The target was sulfotransferase 1E1-like from Ptychodera flava.

Target sequence: MAKQSWFFYNRLYFSDAFYNKQLFESQAIDEWDIRPDDIVVVTYPKSGTYWMLKAVSSLKTDLNLILPQTERSVRIDMLYEDDTHLSGSYAERVKAVKKFFHEMPSPRLLYFHLPPQFLPRKWIEGEKKCKVICVSRNPKDVCVSEYLFQKTLGEHGMDFTWDEWVIAFMEGKVRFGSWLENVVGWNRYGLKDNVLHVRFEDMKKDLRSVLATVADFLDCPKTKEELDNVTERCTFTSMRKGQEFYQKYSPFGDGNSSCSEKRHLRKGQVGDWKNHFTVAQNELFDAEITQRAEQHGLKFVYDTSNE

Starting minibinder sequence: MRRKPTPKELVKAYIKSGGDFADFEVIMREEYGVEDMGEIEEIFENAQELAHLVDYGILELDLDD

Structure prediction before any mutation:
Amino acid sequence: MAKQSWFFYNRLYFSDAFYNKQLFESQAIDEWDIRPDDIVVVTYPKSGTYWMLKAVSSLKTDLNLILPQTERSVRIDMLYEDDTHLSGSYAERVKAVKKFFHEMPSPRLLYFHLPPQFLPRKWIEGEKKCKVICVSRNPKDVCVSEYLFQKTLGEHGMDFTWDEWVIAFMEGKVRFGSWLENVVGWNRYGLKDNVLHVRFEDMKKDLRSVLATVADFLDCPKTKEELDNVTERCTFTSMRKGQEFYQKYSPFGDGNSSCSEKRHLRKGQVGDWKNHFTVAQNELFDAEITQRAEQHGLKFVYDTSNE
Amino acid sequence: MRRKPTPKELVKAYIKSGGDFADFEVIMREEYGVEDMGEIEEIFENAQELAHLVDYGILELDLDD
């Protein structure tokens, strides 16, 4: 992308390439009803959104499809996006969400990439809040994941060196704003009865234990056999509606060699940030991000190589 | 060791999946040999963002074979 203009709103920076400041200032999202029986998965991007959405929909089988045919969950921060410049299938999805959100039957599965101050004020100020699952990943791995994505954009991405990117990430001058403000925001409000915090690294280490915790949080307890089945489906590629295609072309689900390969790949993913951060960058990042997150009671896993 | 999908391949896989994570998992496994759910999650999120940037008119990719 070319040079972006940034605006600052409610403690976050936003790019005007994707967001319209007037939409935030109008408080139009306050018209959007978040219901007490909604389930909202919240993540800073690159932190396990769709893995958790799959897990929730596998555990809570009475969820309704929010949009026909294309998506089982709705990203509600797209209500802040400027749809006057959009075209194609994404534009149609944004329009569909805006048109049908209030008509969608409960219970709904929603997801959100912004801190809680960007949900409707009725939700923030109200006594009856829906259940929120906040999935977070150590911010060093997130920083690297976002950098590598920007590099795949070539001339359409930001022309950042790694050194410039680390600074921009810490300042929150990236598409979804400050990682720190996001994660602290979901921990800051004393939402402990309504917000379950899950670490991406714990999902990788012991998915079954995480799923048991999520099931209890959602009041949909599982037998041992049911939990084992959901864990397997969320570890391996799962069957879909219209199982004929899946069964026809997939030998998995029988515990073959793919289980071993997946375990090795998992070990290689946590701690990849060490291949990018200098010692000086790591020390600065710890002071500006990690230590401040810890002051709010948030601790993350940065290395699993020694267990 | 596996060849990573190119941006073009990711967008085509996302479109083929209809934006459905479950269908994308199958495509990644069958066509690219990716089976780890954590890895598929990251790939899917990248593919989705690429496809949206194409639809937004910000990214130009030649999707013809």
């Amino acid at each position: 992308m070319a040079k972006q203009s940034w605006f600052f709103y409610n403690r976050l920076y936003f790019s005007d390439a994707f967001y319209n400041k007037q939409l935030f200032e109008s408080q139009a999202i306050d018209e959007w009803d978040i219901r007490p029986d909604d389930i909202v998965v919240v993540t800073y991007p690159k932190s396990g959104t769709y893995w958790m959405l799959k897990a929730v929909s596998s555990l809570k089988t009475d969820l309704n499809l929010i949009l026909p045919q294309t998506e089982r969950s709705v990203r509600i921060d797209m209500l802040y996006e400027d749809d006057t410049h959009l075209s194609g299938s994404y534009a149609e999805r944004v329009k569909a969400v805006k048109k049908f959100f209030h008509e969608m039957p409960s219970p709904r599965l929603l997801y959100f990439h912004l801190p809680p101050q960007f949900l409707p004020r009725k939700w923030i100020e109200g006594e009856k809040k829906c259940k929120v699952i906040c999935v977070s990943r150590n911010p060093k791995d997130v920083c690297v994941s976002e950098y590598l994505f920007q590099k795949t954009l070539g001339e359409h991405g930001m022309d950042f060196t790694w050194d410039e990117w680390v600074i921009a990430f810490m300042e929150g001058k990236v598409r979804f704003g400050s990682w720190l403000e996001n994660v602290v925001g979901w921990n800051r409000y004393g939402l402990k009865d309504n917000v379950l915090h899950v670490r991406f690294e714990d999902m990788k280490k012991d998915l079954r234990s995480v799923l048991a915790t999520v099931a209890d949080f959602l009041d949909c307890p599982k037998t041992k056999e049911e939990l084992d089945n959901v864990t397997e489906r969320c570890t391996f590629t799962s069957m879909r509606k219209g199982q004929e295609f899946y069964q026809k072309y997939s030998p998995f689900g029988d515990g073959n060699s793919s289980c071993s390969e997946k375990r090795h790949l998992r070990k290689g993913q946590v701690g990849d940030w060490k291949n990018h951060f200098t010692v000086a960058q790591n020390e600065l990042f710890d002071a500006e991000i990690t230590q401040r997150a810890e002051q709010h009671g948030l601790k993350f896993v940065y290395d699993t190589s020694n267990e | 060791m596996r060849r990573k999908p190119t941006p073009k391949e990711l967008v085509k896989a996302y479109i083929k999946s209809g934006g459905d994570f479950a269908d994308f998992e199958v495509i990644m496994r069958e066509e690219y040999g990716v089976e780890d759910m954590g890895e598929i999650e990251e790939i899917f999120e990248n593919a989705q963002e690429l496809a949206h940037l194409v639809d937004y008119g910000i990214l130009e990719l030649d999707l013809d074979d």

All structures and binding outcomes described here were computed with a model, and none was measured.

## Variant 1: Phe21Trp

Phe21Trp, in the binder's second helix, was predicted to impair binding relative to the starting design. The phenylalanine had rested against Tyr50 and Lys54 of the target. With tryptophan there, the binder could not be placed with confidence, so no new contacts could be read. The larger ring may not have fitted the space beside those residues. The starting design remained the running best.

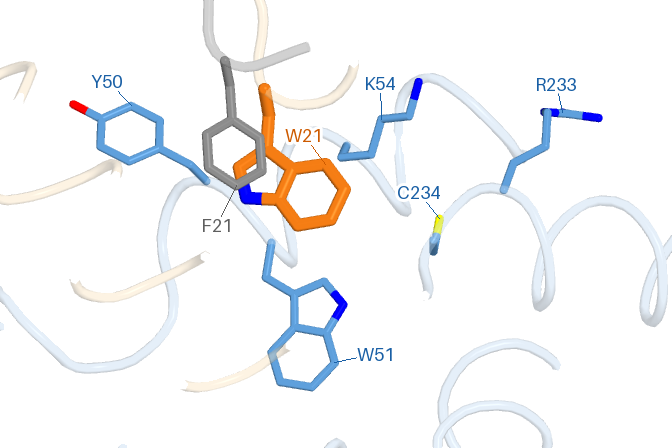
Phe21Trp, with the old side chain in gray, the new one in orange, and target residues including Tyr50, Trp51 and Lys54 in blue. The close-ups each come from a single predicted structure, whose polar contacts are dashed; the text counts only contacts that most of the models share.

## Variant 2: Tyr56Lys

With Tyr56Lys, at the end of the third helix, the modelled interaction got much stronger. The tyrosine had lain against the target's Phe18 and Leu86, whereas the lysine formed a salt bridge with the target's Glu81.

The binder also shifted. Its Glu25 gained a hydrogen bond to the backbone of target Thr237, and its Glu49 gained contact with target Phe18 and a salt bridge with target Lys46. In exchange, binder His52 left target Tyr90, and binder Asp55 lost its contact with target Gly88 and its hydrogen bond to the backbone of target Ser89. The benefit probably came from the new charge pair together with this reseating, which reached well beyond the edited residue. Tyr56Lys was carried forward.

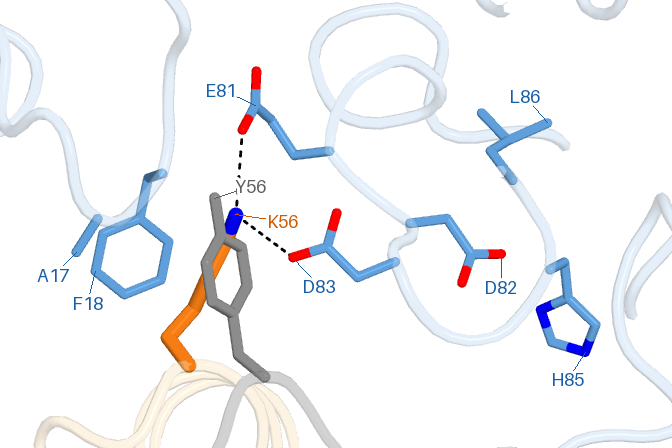
Tyr56Lys, shown with target residues including Phe18, Glu81 and Leu86.

## Variant 3: Leu50Phe

Predicted binding was weaker than for the running best after Leu50Phe, in the third helix. Leucine had touched the target's Phe149, and phenylalanine extended that contact to Thr152 and Leu153. The pose moved, however: binder Glu49 lost target Phe18 and came near the like-charged target Glu146, while binder Ile58 lost target Ala2. The rigid ring may have gained its wider local contact at the expense of the fit elsewhere. The edit was dropped.

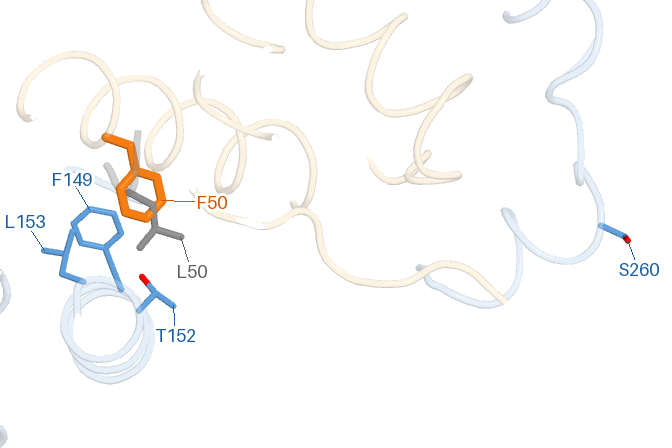
Leu50Phe, with the target's Phe149, Thr152, Leu153 and Ser260.

## Variant 4: Gly38His

Gly38His, early in the third helix, was predicted to impair binding severely. The glycine had only grazed the target's Trp51, Phe200 and Lys204, and the histidine variant gave no reliable bound structure. Glycine has no side chain, so it can let a helix approach a surface closely. Its faint contacts here may have marked a place with too little room for an imidazole ring. The running best kept Gly38.

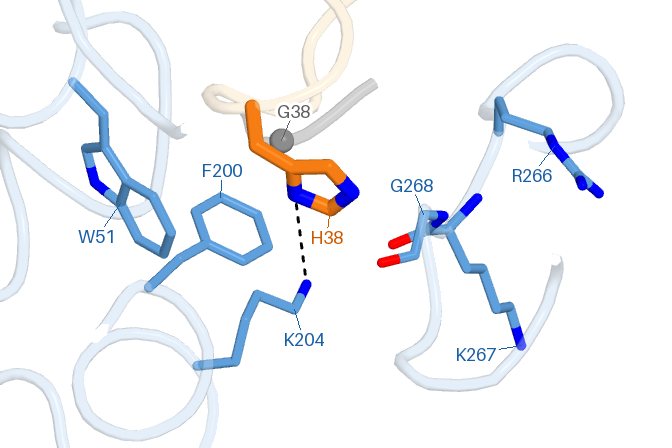
Gly38His, with target residues including Trp51, Phe200 and Lys204.

## Variant 5: Val54Met

Val54Met, late in the third helix, left predicted binding about the same. Neither valine nor methionine held a lasting contact with the target, which suggested that the longer side chain had little to engage. The binder shifted and brought its Glu49 close to target Glu146. Because that approach carried no evident cost here, it was unlikely to be the whole explanation for the Leu50Phe result. The edit was not kept.

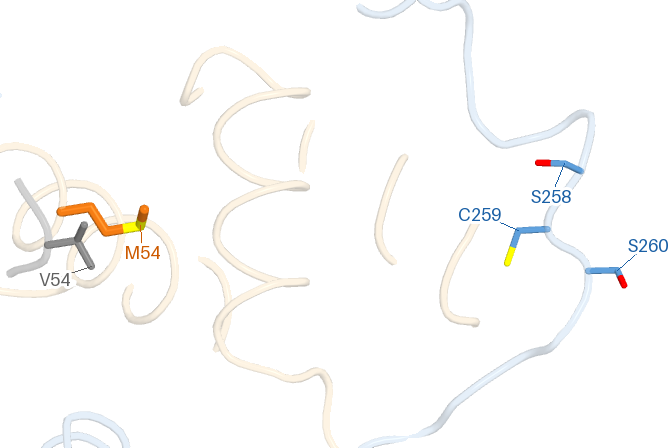
Val54Met, with the target's Ser258, Cys259 and Ser260.

## Variant 6: Lys56Arg

The modelled interaction got much weaker with Lys56Arg, at the end of the third helix. Lysine's salt bridge to target Glu81 disappeared, the arginine found no consistent partner, and the pose changed. Both side chains are positive, so charge alone did not account for the preference. Arginine's longer reach and broad, flat guanidinium group may have been a poor match for the geometry that let lysine pair with the glutamate. Lys56 stayed in the running best.

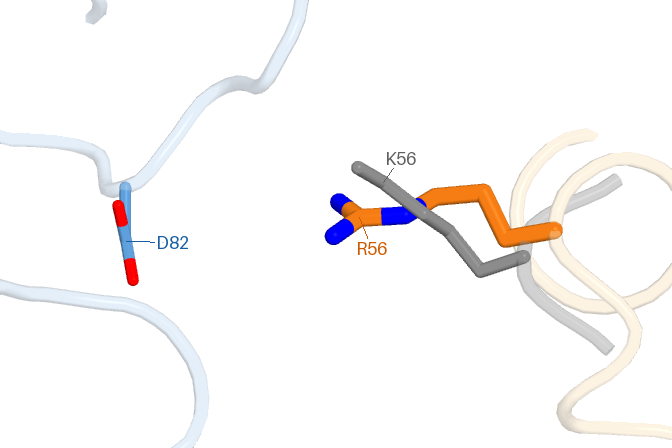
Lys56Arg, with the old binder laid onto the new pose and the target's Asp82 drawn.

## Variant 7: Leu50Val

Leu50Val, in the third helix, made no appreciable difference to predicted binding. The smaller valine still met the target's Phe149, as leucine had. As the pose adjusted, binder Asp20 gained contact with target Arg72, binder Glu25 lost its hydrogen bond to the backbone of target Thr237, and binder Leu53 parted from target Leu153. These changes may have offset one another, or each may have mattered little. The running best was unchanged.

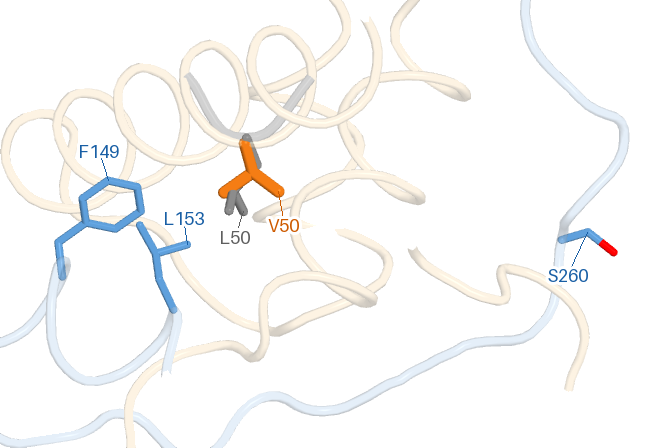
Leu50Val, with the target's Phe149, Leu153 and Ser260.

## Variant 8: Leu50Met

Leu50Met, at the same third-helix position, was predicted to improve binding. Methionine preserved leucine's contact with target Phe149 and also reached target Leu153. The accompanying shift brought binder Lys56 against target Ala17.

A flexible, unbranched side chain plausibly suited this hydrophobic patch. Leucine and valine made firm contact only with the target's Phe149, while phenylalanine reached farther but came with losses elsewhere. Methionine seemed able to extend the contact without that penalty. Leu50Met joined Tyr56Lys in the running best.

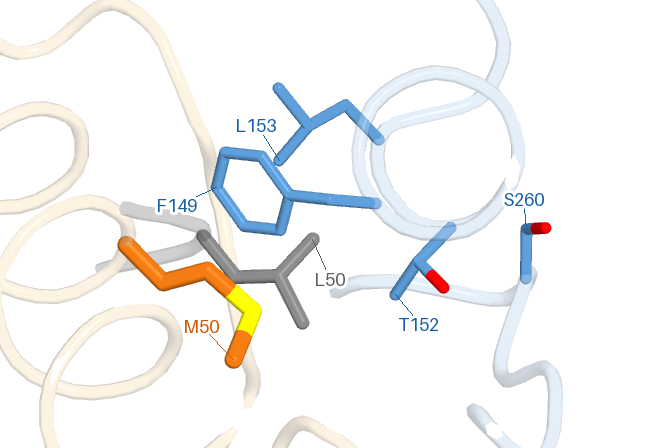
Leu50Met, with the target's Phe149, Thr152, Leu153 and Ser260.

## Variant 9: Glu41Asp

Predicted binding was stronger with Glu41Asp, in the third helix. The glutamate had lain along the target's Gly48, Thr49, Tyr50 and Trp51, hydrogen bonding to the backbone of Thr49, Tyr50 and Trp51. Aspartate kept those bonds and added one to the backbone of Gly48, although it no longer packed against Thr49. The pose shifted, and binder His52 came to rest on target Met78.

This stretch of the target runs from a loop into the start of a helix, where exposed backbone NH groups commonly cradle a negative group. The shorter aspartate probably placed the same charge more neatly in that cradle. Glu41Asp was carried forward with Tyr56Lys and Leu50Met.

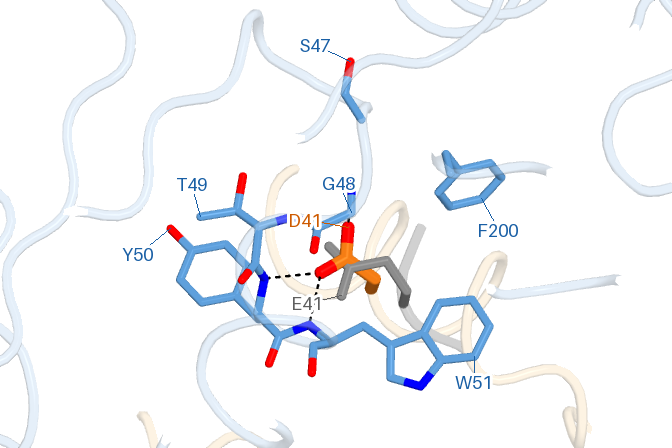
Glu41Asp, with target residues including Gly48, Thr49, Tyr50 and Trp51.

## Variant 10: Met1Tyr

After Met1Tyr, in the binder's N-terminal loop, the modelled interaction was about as strong as before. Methionine had made no persistent contact, while tyrosine leaned on the target's Arg266. The binder moved, and its His52 lost target Met78. An aromatic ring can pair well with arginine, but a contact made from a mobile chain end may have been worth little. The edit was set aside.

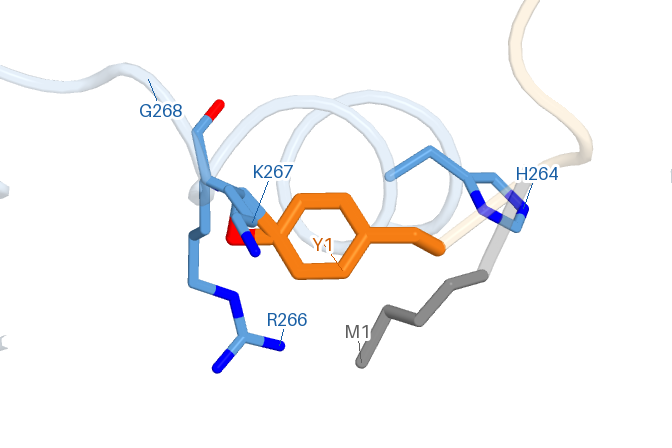
Met1Tyr, with the old binder laid onto the new pose and the target's His264, Arg266, Lys267 and Gly268 drawn.

## Variant 11: Glu25Ala

Glu25Ala, in the second helix, was predicted to leave binding essentially unchanged. The glutamate had formed a salt bridge with target Lys54 and hydrogen bonds to both the backbone and side chain of target Thr237. Alanine retained only nonpolar contact with that threonine, and binder His52 again lost target Met78.

The contacts alone would have suggested a loss. One possible reason none appeared is that polar bonds can return little more than the cost of stripping water from the groups that form them. Glu25 was retained.

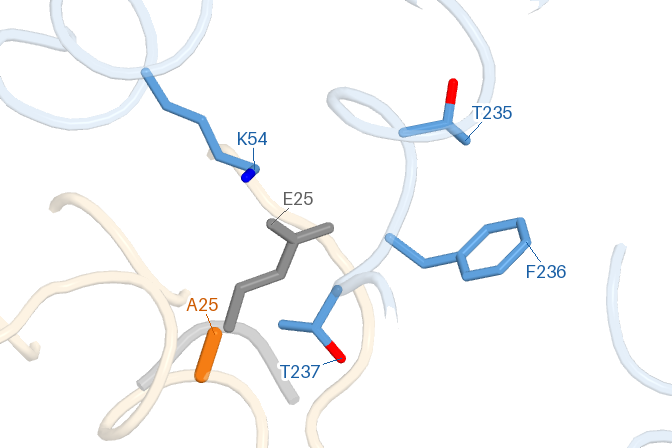
Glu25Ala, with the target's Lys54, Thr235, Phe236 and Thr237.

## Variant 12: Phe21Lys

Phe21Lys, in the second helix, made predicted binding far weaker. In the running best, the phenylalanine nestled against the target's Tyr50, Trp51 and Lys54; with lysine, the model found no trustworthy arrangement of the complex. The edit removed an aromatic surface and would have put a positive charge near target Lys54. Taken with Phe21Trp, it suggested that this site preferred a nonpolar side chain of about phenylalanine's size. The edit was discarded.

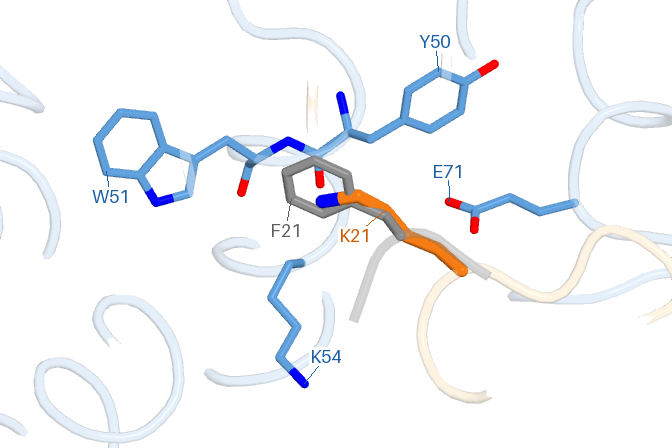
Phe21Lys, with the target's Tyr50, Trp51, Lys54 and Glu71.

## Variant 13: Ile27Val

The modelled interaction held roughly level with Ile27Val, in the second helix. Isoleucine had reached the target's Phe245, but valine, shorter by a carbon, made no regular contact. Binder His52 also lost target Met78. Neither contact appeared essential, and the repeated loss of the latter without penalty argued against it as the source of the gain from Glu41Asp. The running best kept Ile27.

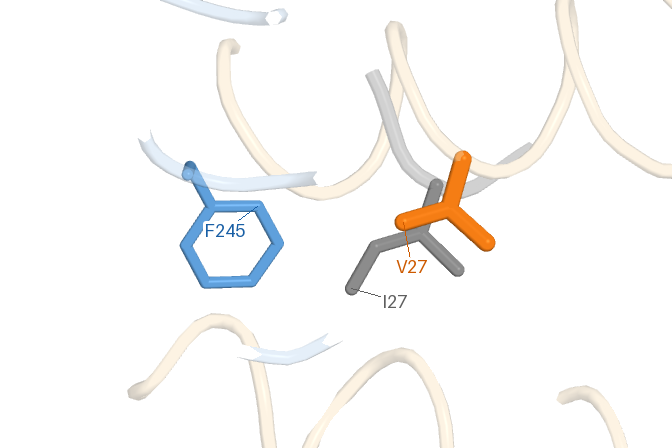
Ile27Val, with the target's Phe245.

## Variant 14: Val26Lys

With Val26Lys, also in the second helix, predicted binding stayed about where it was. Valine had sat against the target's Thr237 and Gly242, whereas lysine settled on no target residue. The binder's neighboring Glu25 lost its hydrogen bonds and packing with target Thr237 as well. Like Glu25Ala, this variant suggested that the contacts around that threonine contributed little. The edit was not carried forward.

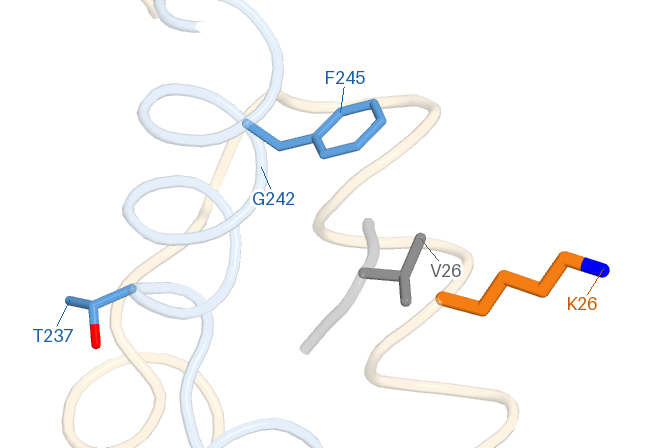
Val26Lys, with the target's Thr237, Gly242 and Phe245.

## Variant 15: Arg2Tyr

Arg2Tyr, in the N-terminal loop, was predicted neither to improve nor to impair binding noticeably. Arginine had no stable partner on the target, and tyrosine merely brushed the target's Glu261. Together with Met1Tyr, this pointed to a peripheral role for the start of the chain. The edit was not adopted.

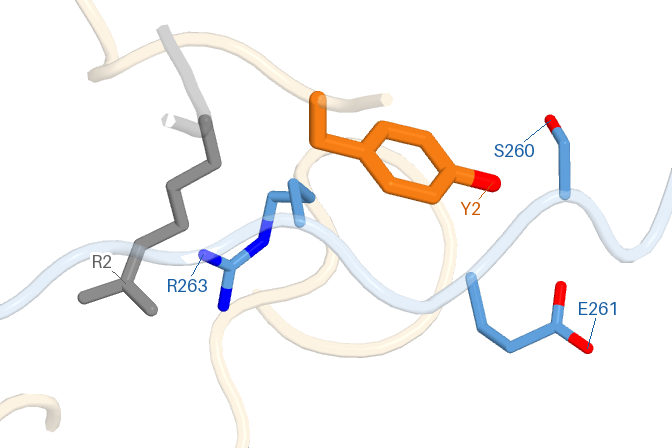
Arg2Tyr, with the old binder laid onto the new pose and the target's Ser260, Glu261 and Arg263 drawn.

## The best design

The best design overall was variant 9, which combined Glu41Asp, Leu50Met and Tyr56Lys, all in the third helix. Its predicted binding was much stronger than that of the starting design, and its interface was modelled with confidence.

Final sequence: MRRKPTPKELVKAYIKSGGDFADFEVIMREEYGVEDMGEIDEIFENAQEMAHLVDKGILELDLDD

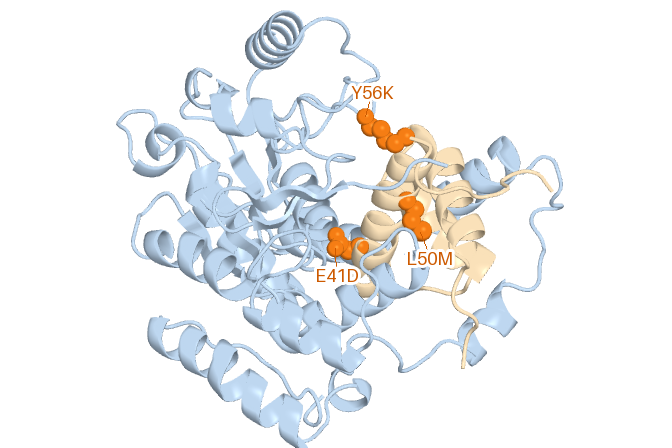
The whole final complex, with the target in pale blue, the binder in pale orange, and the side chains changed by Glu41Asp, Leu50Met and Tyr56Lys as orange spheres.

## What the predictions favored

The binder's third helix carried most of the interface. The predictions favored a short acidic side chain at position 41, with aspartate bonding to the target backbone from Gly48 to Trp51. Other acids lay along the same helix: binder Glu42 paired with target Arg137, binder Glu45 bonded to target His113 and the backbone of target Lys46, and binder Glu49 bridged to target Lys46 and Arg175. These were never edited, so their importance could only be inferred from their contacts.

At binder position 50, a flexible hydrophobic side chain did best against the target's Phe149 and Leu153, with methionine ahead of leucine and valine, and phenylalanine behind. At position 56, lysine was strongly favored over both tyrosine and arginine. Its salt bridge with target Glu81 appeared when it was introduced but was not among the final design's contacts, so its value may have lain partly in how it seated the binder.

The predictions also favored keeping binder Phe21 against the target's Tyr50, Trp51 and Lys54, and keeping glycine at binder position 38, although histidine was the only alternative tried there. Binder positions 1, 2, 25, 26, 27 and 54 each tolerated the single edit tested, without gain. The choices to avoid, on these predictions, were a larger ring or a positive charge at 21, a bulky side chain at 38, a rigid aromatic ring at 50, and tyrosine or arginine in place of lysine at 56.